The surface this nanobody covered was a largely helical face of FliT, a flagellar protein from Dyella, where small and greasy side chains lay among polar and acidic ones. Every structure and outcome here was computed rather than measured, so binding is only ever a prediction.

The target sequence, possibly a single domain, was: MSRPAHPNLQQALQLTVEMLEAADGGNWERVSQLDAQRHRLLHSWKPQGANAQDRAAIDAMQTHNQSLMAHAEAARNLVQRQLDQHQYNHRALRTYISSSALG

The starting nanobody was: QVQLQESGGGLVQAGDSLRLSCAASGRTLLVLNMGWFRQAPGKEREFVAGISLVFGTTHYADFVKGRFTISRDNVKNTVYLQMNSLKPEDTAVYYCAATKGLPEEFYESDMNYWGQGTQVTVSS

The two are predicted to dock like this:
């Protein structure tokens, strides 16, 4: 019978679920705060003697991280599209202003 | 965000077996634990069995030890409750429940998501 996963890994996994929920709600400041807490837990964990339950927690967090990265990419792409449209609008405005100033 | 759908309930005779299923859908990455509760008429809802979806560890109420087995299929996002040697006192509505946390005990108040329940009736 394998022993339970290290407490730091269990807590880190729970923080990762909270990060997913925060990302779903668009609260990226909270995602960042939760990630800082998770980072401290993972840095204080020493991997010597890692067992199957430790690996299960790490694997689950890896899957959660992939979903978090997909959310972050989607948010970045939305902002980029908005900025691109604003840049397009500014070019159109500049053309209009130049034409009016000549005319 | 997470929906739970029970199936497999019904009417059986004492001594029979029955397998309940609970399929999770929606934002299933938010769920770390799933389990079963039951409620007989006029009684409080009580814990039956639970399983960690990450670790595979199982938990059972004392009254079901040895007769019921909980298992999971993470590919199908489904947990099962195999109920053997059923008794009339097992008659209840069985509810699937899930939590986003890692509770060391399966308290009803810690569950974040609930199914509609499935009736199990065991005649003598």
């Amino acid at each position: 019978m394998s022993r339970p996963a290290h407490p730091n890994l269990q807590q880190a996994l729970q923080l990762t679920v909270e990060m997913l929920e925060a990302a779903d709600g668009g609260n990226w400041e909270r995602v960042s705060q939760l990630d800082a807490q998770r980072h401290r837990l993972l840095h204080s964990w020493k991997p010597q003697g890692a067992n199957a339950q430790d690996r299960a927690a790490i694997d689950a967090m890896q899957t959660h991280n992939q979903s978090l990265m997909a959310h972050a990419e989607a948010a970045r792409n939305l902002v980029q599209r908005q900025l691109d449209q604003h840049q397009y609008n500014h070019r159109a405005l500049r053309t209009y202003i130049s034409s009016s100033a000549l005319g | 965000q997470v929906q739970l759908q029970e199936s497999g309930g019904g009417l059986v005779q004492a001594g029979d077996s029955l397998r309940l299923s609970c399929a999770a859908s929606g934002r299933t990455l938010l769920v770390l634990n799933m389990g079963w509760f039951r409620q007989a008429p006029g009684k409080e809802r009580e814990f039956v069995a639970g399983i960690s979806l990450v670790f595979g560890t199982t938990h059972y109420a004392d009254f079901v030890k040895g007769r019921f087995t909980i298992s999971r299929d993470n590919v199908k996002n489904t947990v099962y409750l195999q109920m053997n040697s059923l008794k009339p006192e097992d008659t209840a509505v069985y509810y699937c429940a899930a939590t986003k946390g890692l509770p060391e005990e399966f308290y009803e108040s810690d569950m974040n998501y609930w199914g509609q329940g499935t009736q199990v009736t065991v005649s003598s």

Numbering ran sequentially along each chain, with no antibody scheme. The nanobody's CDR1 lay over target V17, L20, E21, D24 and H64, its CDR2 over L13 and the stretch from Q53 to A60, and its CDR3 over Q10, Q14, V17 and E21. Every change was made in the nanobody, and each mutant was built on the working design, the best so far.

When we introduced R27→L in CDR1, we saw far looser predicted binding. Arginine had formed a salt bridge with target D24 and a hydrogen bond to S67. Leucine could make neither, and this mutant could not be placed reliably.

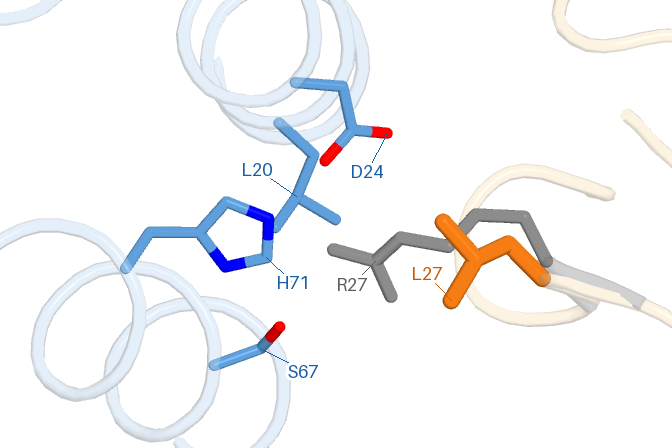
R27→L on the earlier pose near target D24 and S67, with the old side chain gray, the new one orange and target residues blue. Throughout, dashed lines are the polar contacts of just the one model drawn; the discussion ignores those that don't recur across predictions.

Predicted affinity after R27→L together with P103→T in CDR3 stood above that of the working design. L27 now rested against target L20 and D24, while binder L29 gained L20 and T63, and K100 gained a backbone hydrogen bond to Q14. Position 103 had no lasting contact either way, yet threonine rescued the leucine mutant, perhaps by freeing the loop from proline's constraint. Both changes were kept.

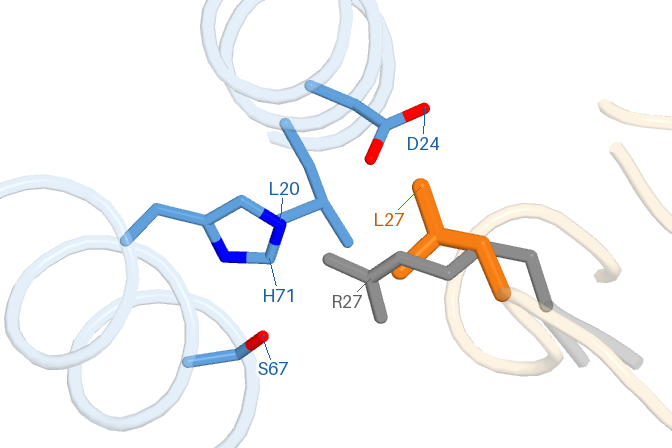
R27→L beside target L20, D24 and S67.

Following T57→I in CDR2, predicted binding was sharply reduced. Threonine had only grazed target Q53, and the mutant had no dependable placement. So faint a contact did not explain the loss.

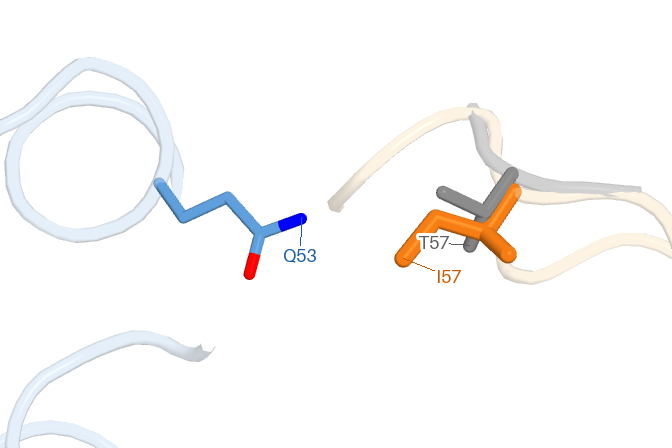
T57→I on the earlier pose, near target Q53.

The CDR3 mutant G101→Y with L102→S showed a large loss in predicted affinity. Glycine had brushed target Q14, while leucine had lain against Q10 and L13, its backbone bonded to Q14. No clear binding mode remained, and either the added bulk or the lost hydrophobic cover could have been responsible.

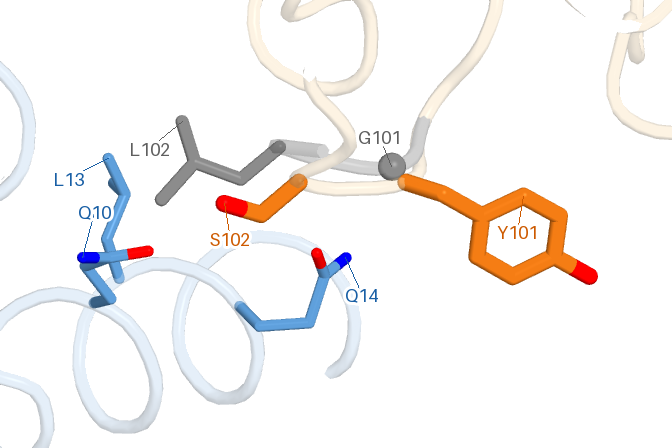
G101→Y and L102→S on the earlier pose, near target Q10, L13 and Q14.

With L30→F in CDR1 and F55→Y in CDR2, modelled binding was much looser. L30 had sat against target L20 and E21, and F55 against A5, Q53 and A56. The mutant's position was uncertain, so the effects of the new ring and the new hydroxyl could not be separated.

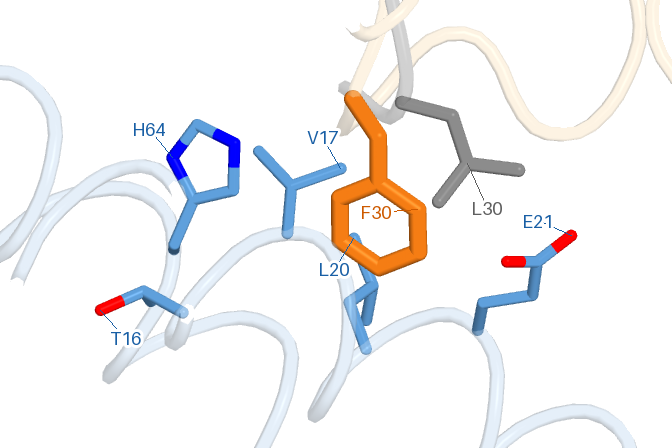
L30→F on the earlier pose, near target V17, L20 and E21.

Computed affinity after L32→Y in CDR1 and K100→W in CDR3 fell far below the working design's. L32 had covered target V17, and K100 had formed a salt bridge with E21. The pair added bulk and removed that charge, and no convincing complex emerged.

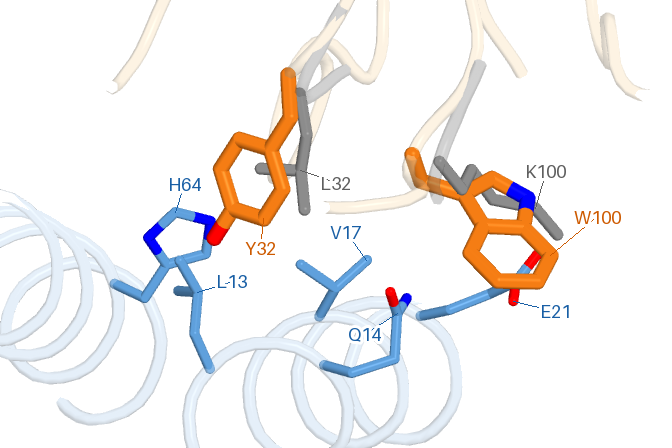
L32→Y and K100→W on the earlier pose, near target Q14, V17 and E21.

Following L30→I, predicted binding was enhanced. Isoleucine kept leucine's contacts with target L20 and E21 and also reached V17. Branching closer to the backbone probably suited this hydrophobic patch, and the change was carried forward.

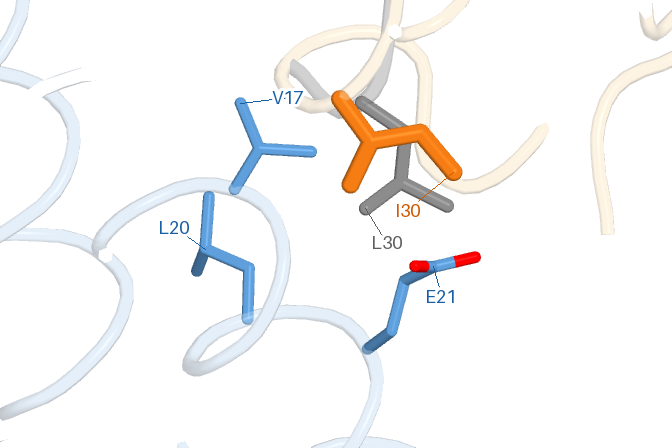
L30→I beside target V17, L20 and E21.

The mutant F55→Y with K100→R gave a steep drop in predicted affinity. Tyrosine still met target A5, Q53 and A56, and arginine kept the E21 salt bridge and the Q14 backbone bond while adding V17. The contacts offered no explanation.

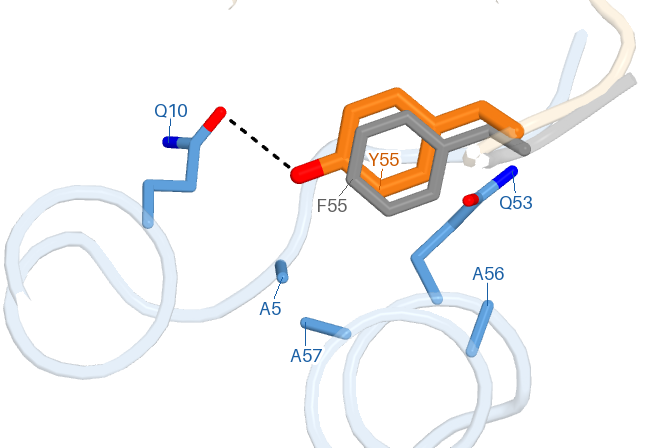
F55→Y beside target A5, Q53 and A56.

When we introduced I30→F, modelled binding became far looser. Isoleucine had fitted against target V17, L20 and E21, whereas the mutant found no reliable position. Phenylalanine had now fared badly here alone as well as in company, suggesting too little room for a ring.

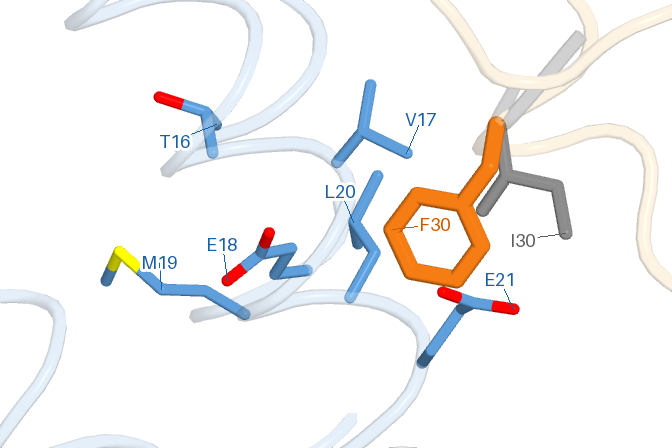
I30→F on the earlier pose, near target V17, L20 and E21.

Predicted affinity after L29→I in CDR1 stood far below that of the working design. Isoleucine kept leucine's contacts with target T63 and H64, including the backbone hydrogen bond to H64, and added L20. The contacts did not account for this, though the earlier branch might have strained the loop.

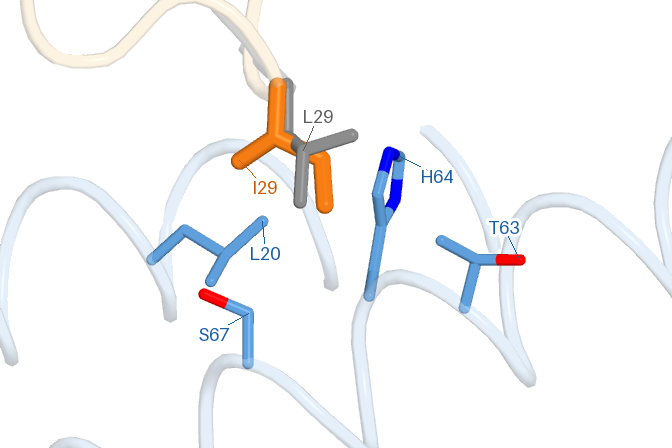
L29→I beside target L20, T63 and H64.

Following F55→S, computed binding was greatly reduced. The ring had spread across target A5, Q53 and A56, and with serine the complex was poorly defined. Small alanines leave space for a broad side chain, which serine presumably could not fill.

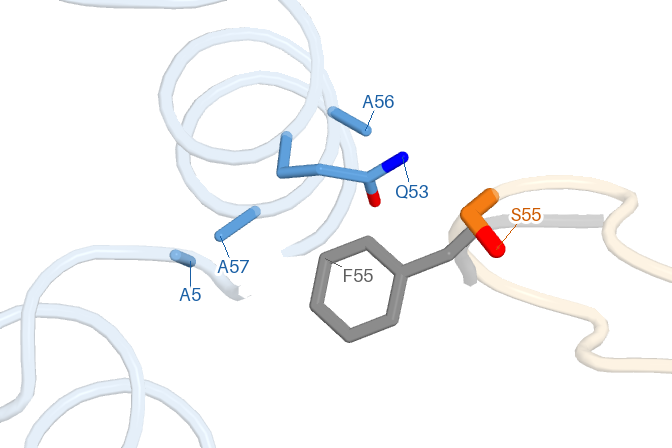
F55→S near target A5, Q53 and A56.

The mutant L29→F showed a large loss in predicted affinity. Leucine had nestled against target T63 and H64, but phenylalanine yielded no trustworthy arrangement. A rigid ring was probably the wrong shape for that spot.

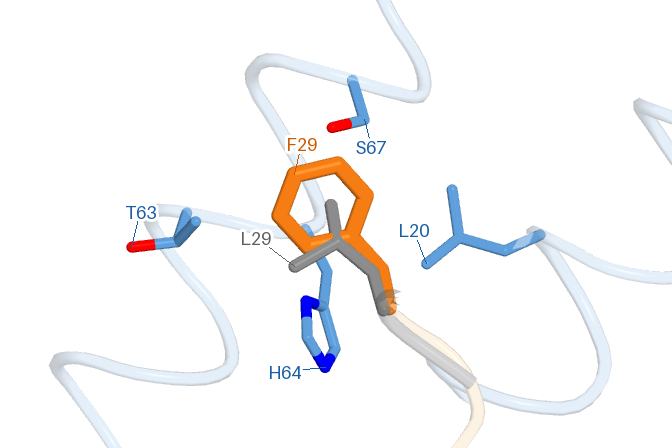
L29→F near target L20, T63 and H64.

With Y113→V in CDR3, we saw much looser predicted binding. Tyrosine had only skimmed target E21, yet the mutant could not be positioned with confidence. That contact explained little, and the ring may instead have supported the nanobody's own loop.

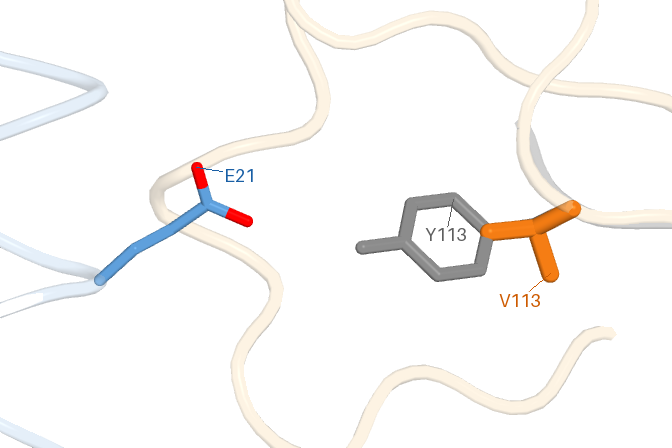
Y113→V on the earlier pose, near target E21.

Modelled affinity after S52→N in CDR2 and G101→K in CDR3 stood above the working design's. Position 52 made no persistent target contact before or after, and lysine, like glycine, only brushed Q14. The contacts did not reveal which change helped or why. Both were kept.

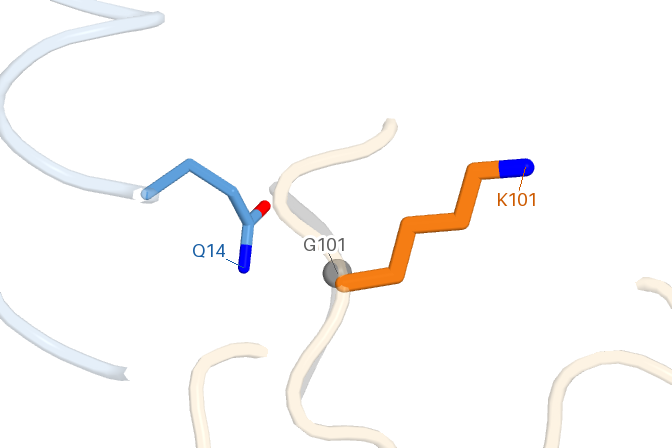
G101→K near target Q14.

Following L29→T with K101→Q, predicted binding was sharply reduced. In the working design, L29 now lay against target L20, T63 and H64. Threonine lost all that packing and kept only the backbone bond to H64, although binder V54 picked up A60. Glutamine grazed Q14 as lysine had. The lost packing was a plausible cause, but the changes were not tested separately.

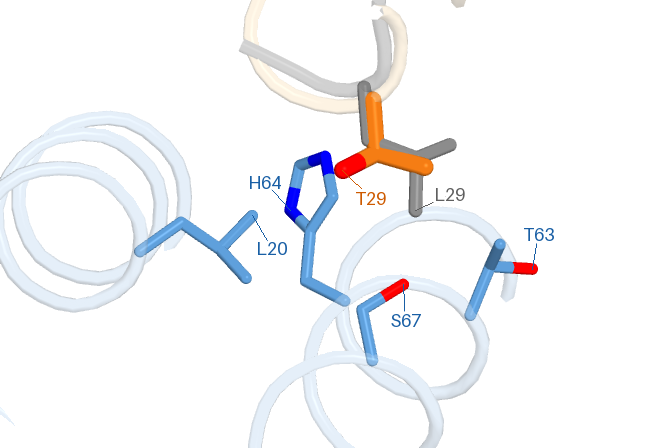
L29→T beside target L20, T63 and H64.

The mutant L29→G showed a loss in predicted affinity, clear but milder than with the other replacements here. It too kept only the backbone bond to target H64, while binder V54 gained A60 and F55 gained A57. Having no side chain apparently cost less than having an ill-fitting one.

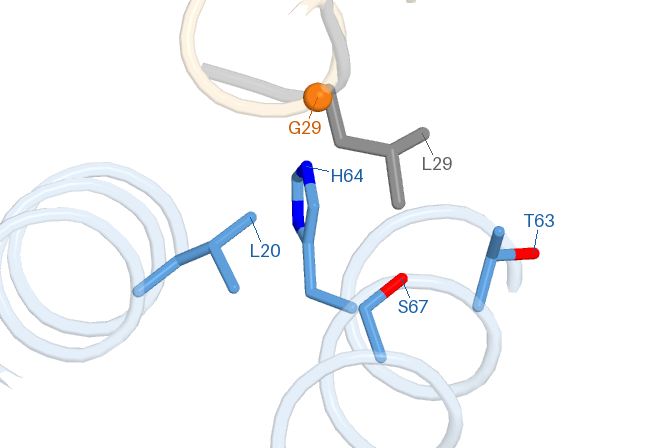
L29→G beside target L20, T63 and H64.

When we introduced I30→V with F55→W, predicted binding held about steady. Valine covered target V17 and L20, as isoleucine did in the working design. Tryptophan kept A5 and Q53, traded A56 for Q10, and hydrogen-bonded to the backbone of Q53. The pair seemed tolerated, though opposing effects could have cancelled, and it was not kept.

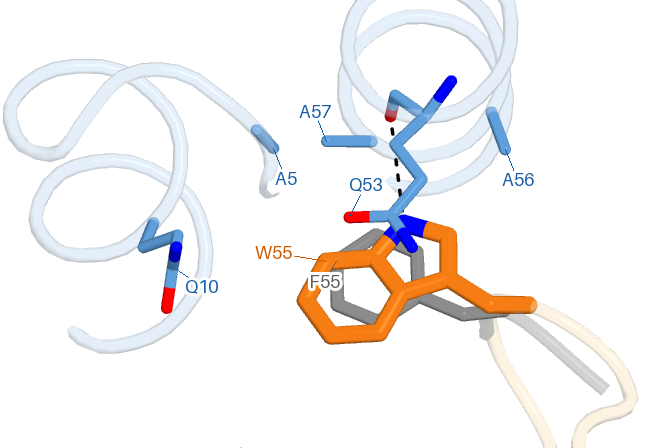
F55→W beside target A5, Q10 and Q53.

The best design overall carried R27→L, L30→I, S52→N, G101→K and P103→T. It was predicted to bind far better than the start, with a confidently modelled interface.

Its sequence was: QVQLQESGGGLVQAGDSLRLSCAASGLTLIVLNMGWFRQAPGKEREFVAGINLVFGTTHYADFVKGRFTISRDNVKNTVYLQMNSLKPEDTAVYYCAATKKLTEEFYESDMNYWGQGTQVTVSS

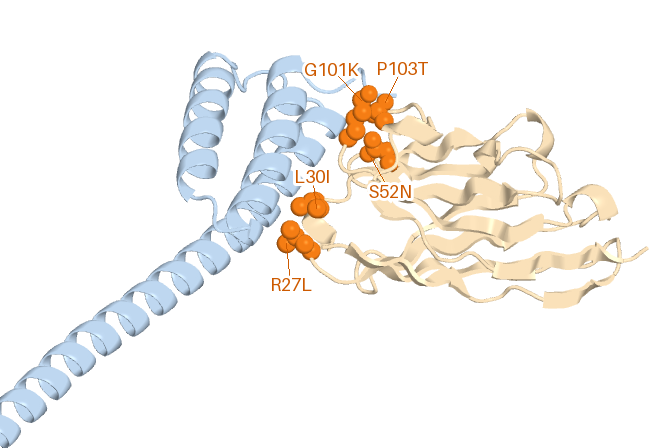
The final complex, with the target pale blue, the nanobody pale orange and the side chains that differ from the start as orange spheres.

So what did this target want? The predictions favored aliphatic side chains of the right shape in CDR1: isoleucine at binder position 30 over target V17 and L20, with L32 also on V17, and specifically leucine at 29 against L20, T63 and H64. Leucine at 27, on L20 and D24, was favored only alongside threonine at 103. In CDR2 they favored a broad aromatic at 55 over A5, Q53 and A56, either phenylalanine or possibly tryptophan, with V54 covering L13 and A56. In CDR3, the best design retained K100 for its salt bridge to E21 and L102 against Q10 and L13, both with backbone bonds to Q14.

The predictions argued against phenylalanine at 29 or 30, against shrinking 29 or 55, and against T57→I and Y113→V, even at the margin of the interface. Tyrosine at 55 and replacements at 32, 100 and 102 fared badly too, but only ever in pairs, so the case against each was less certain.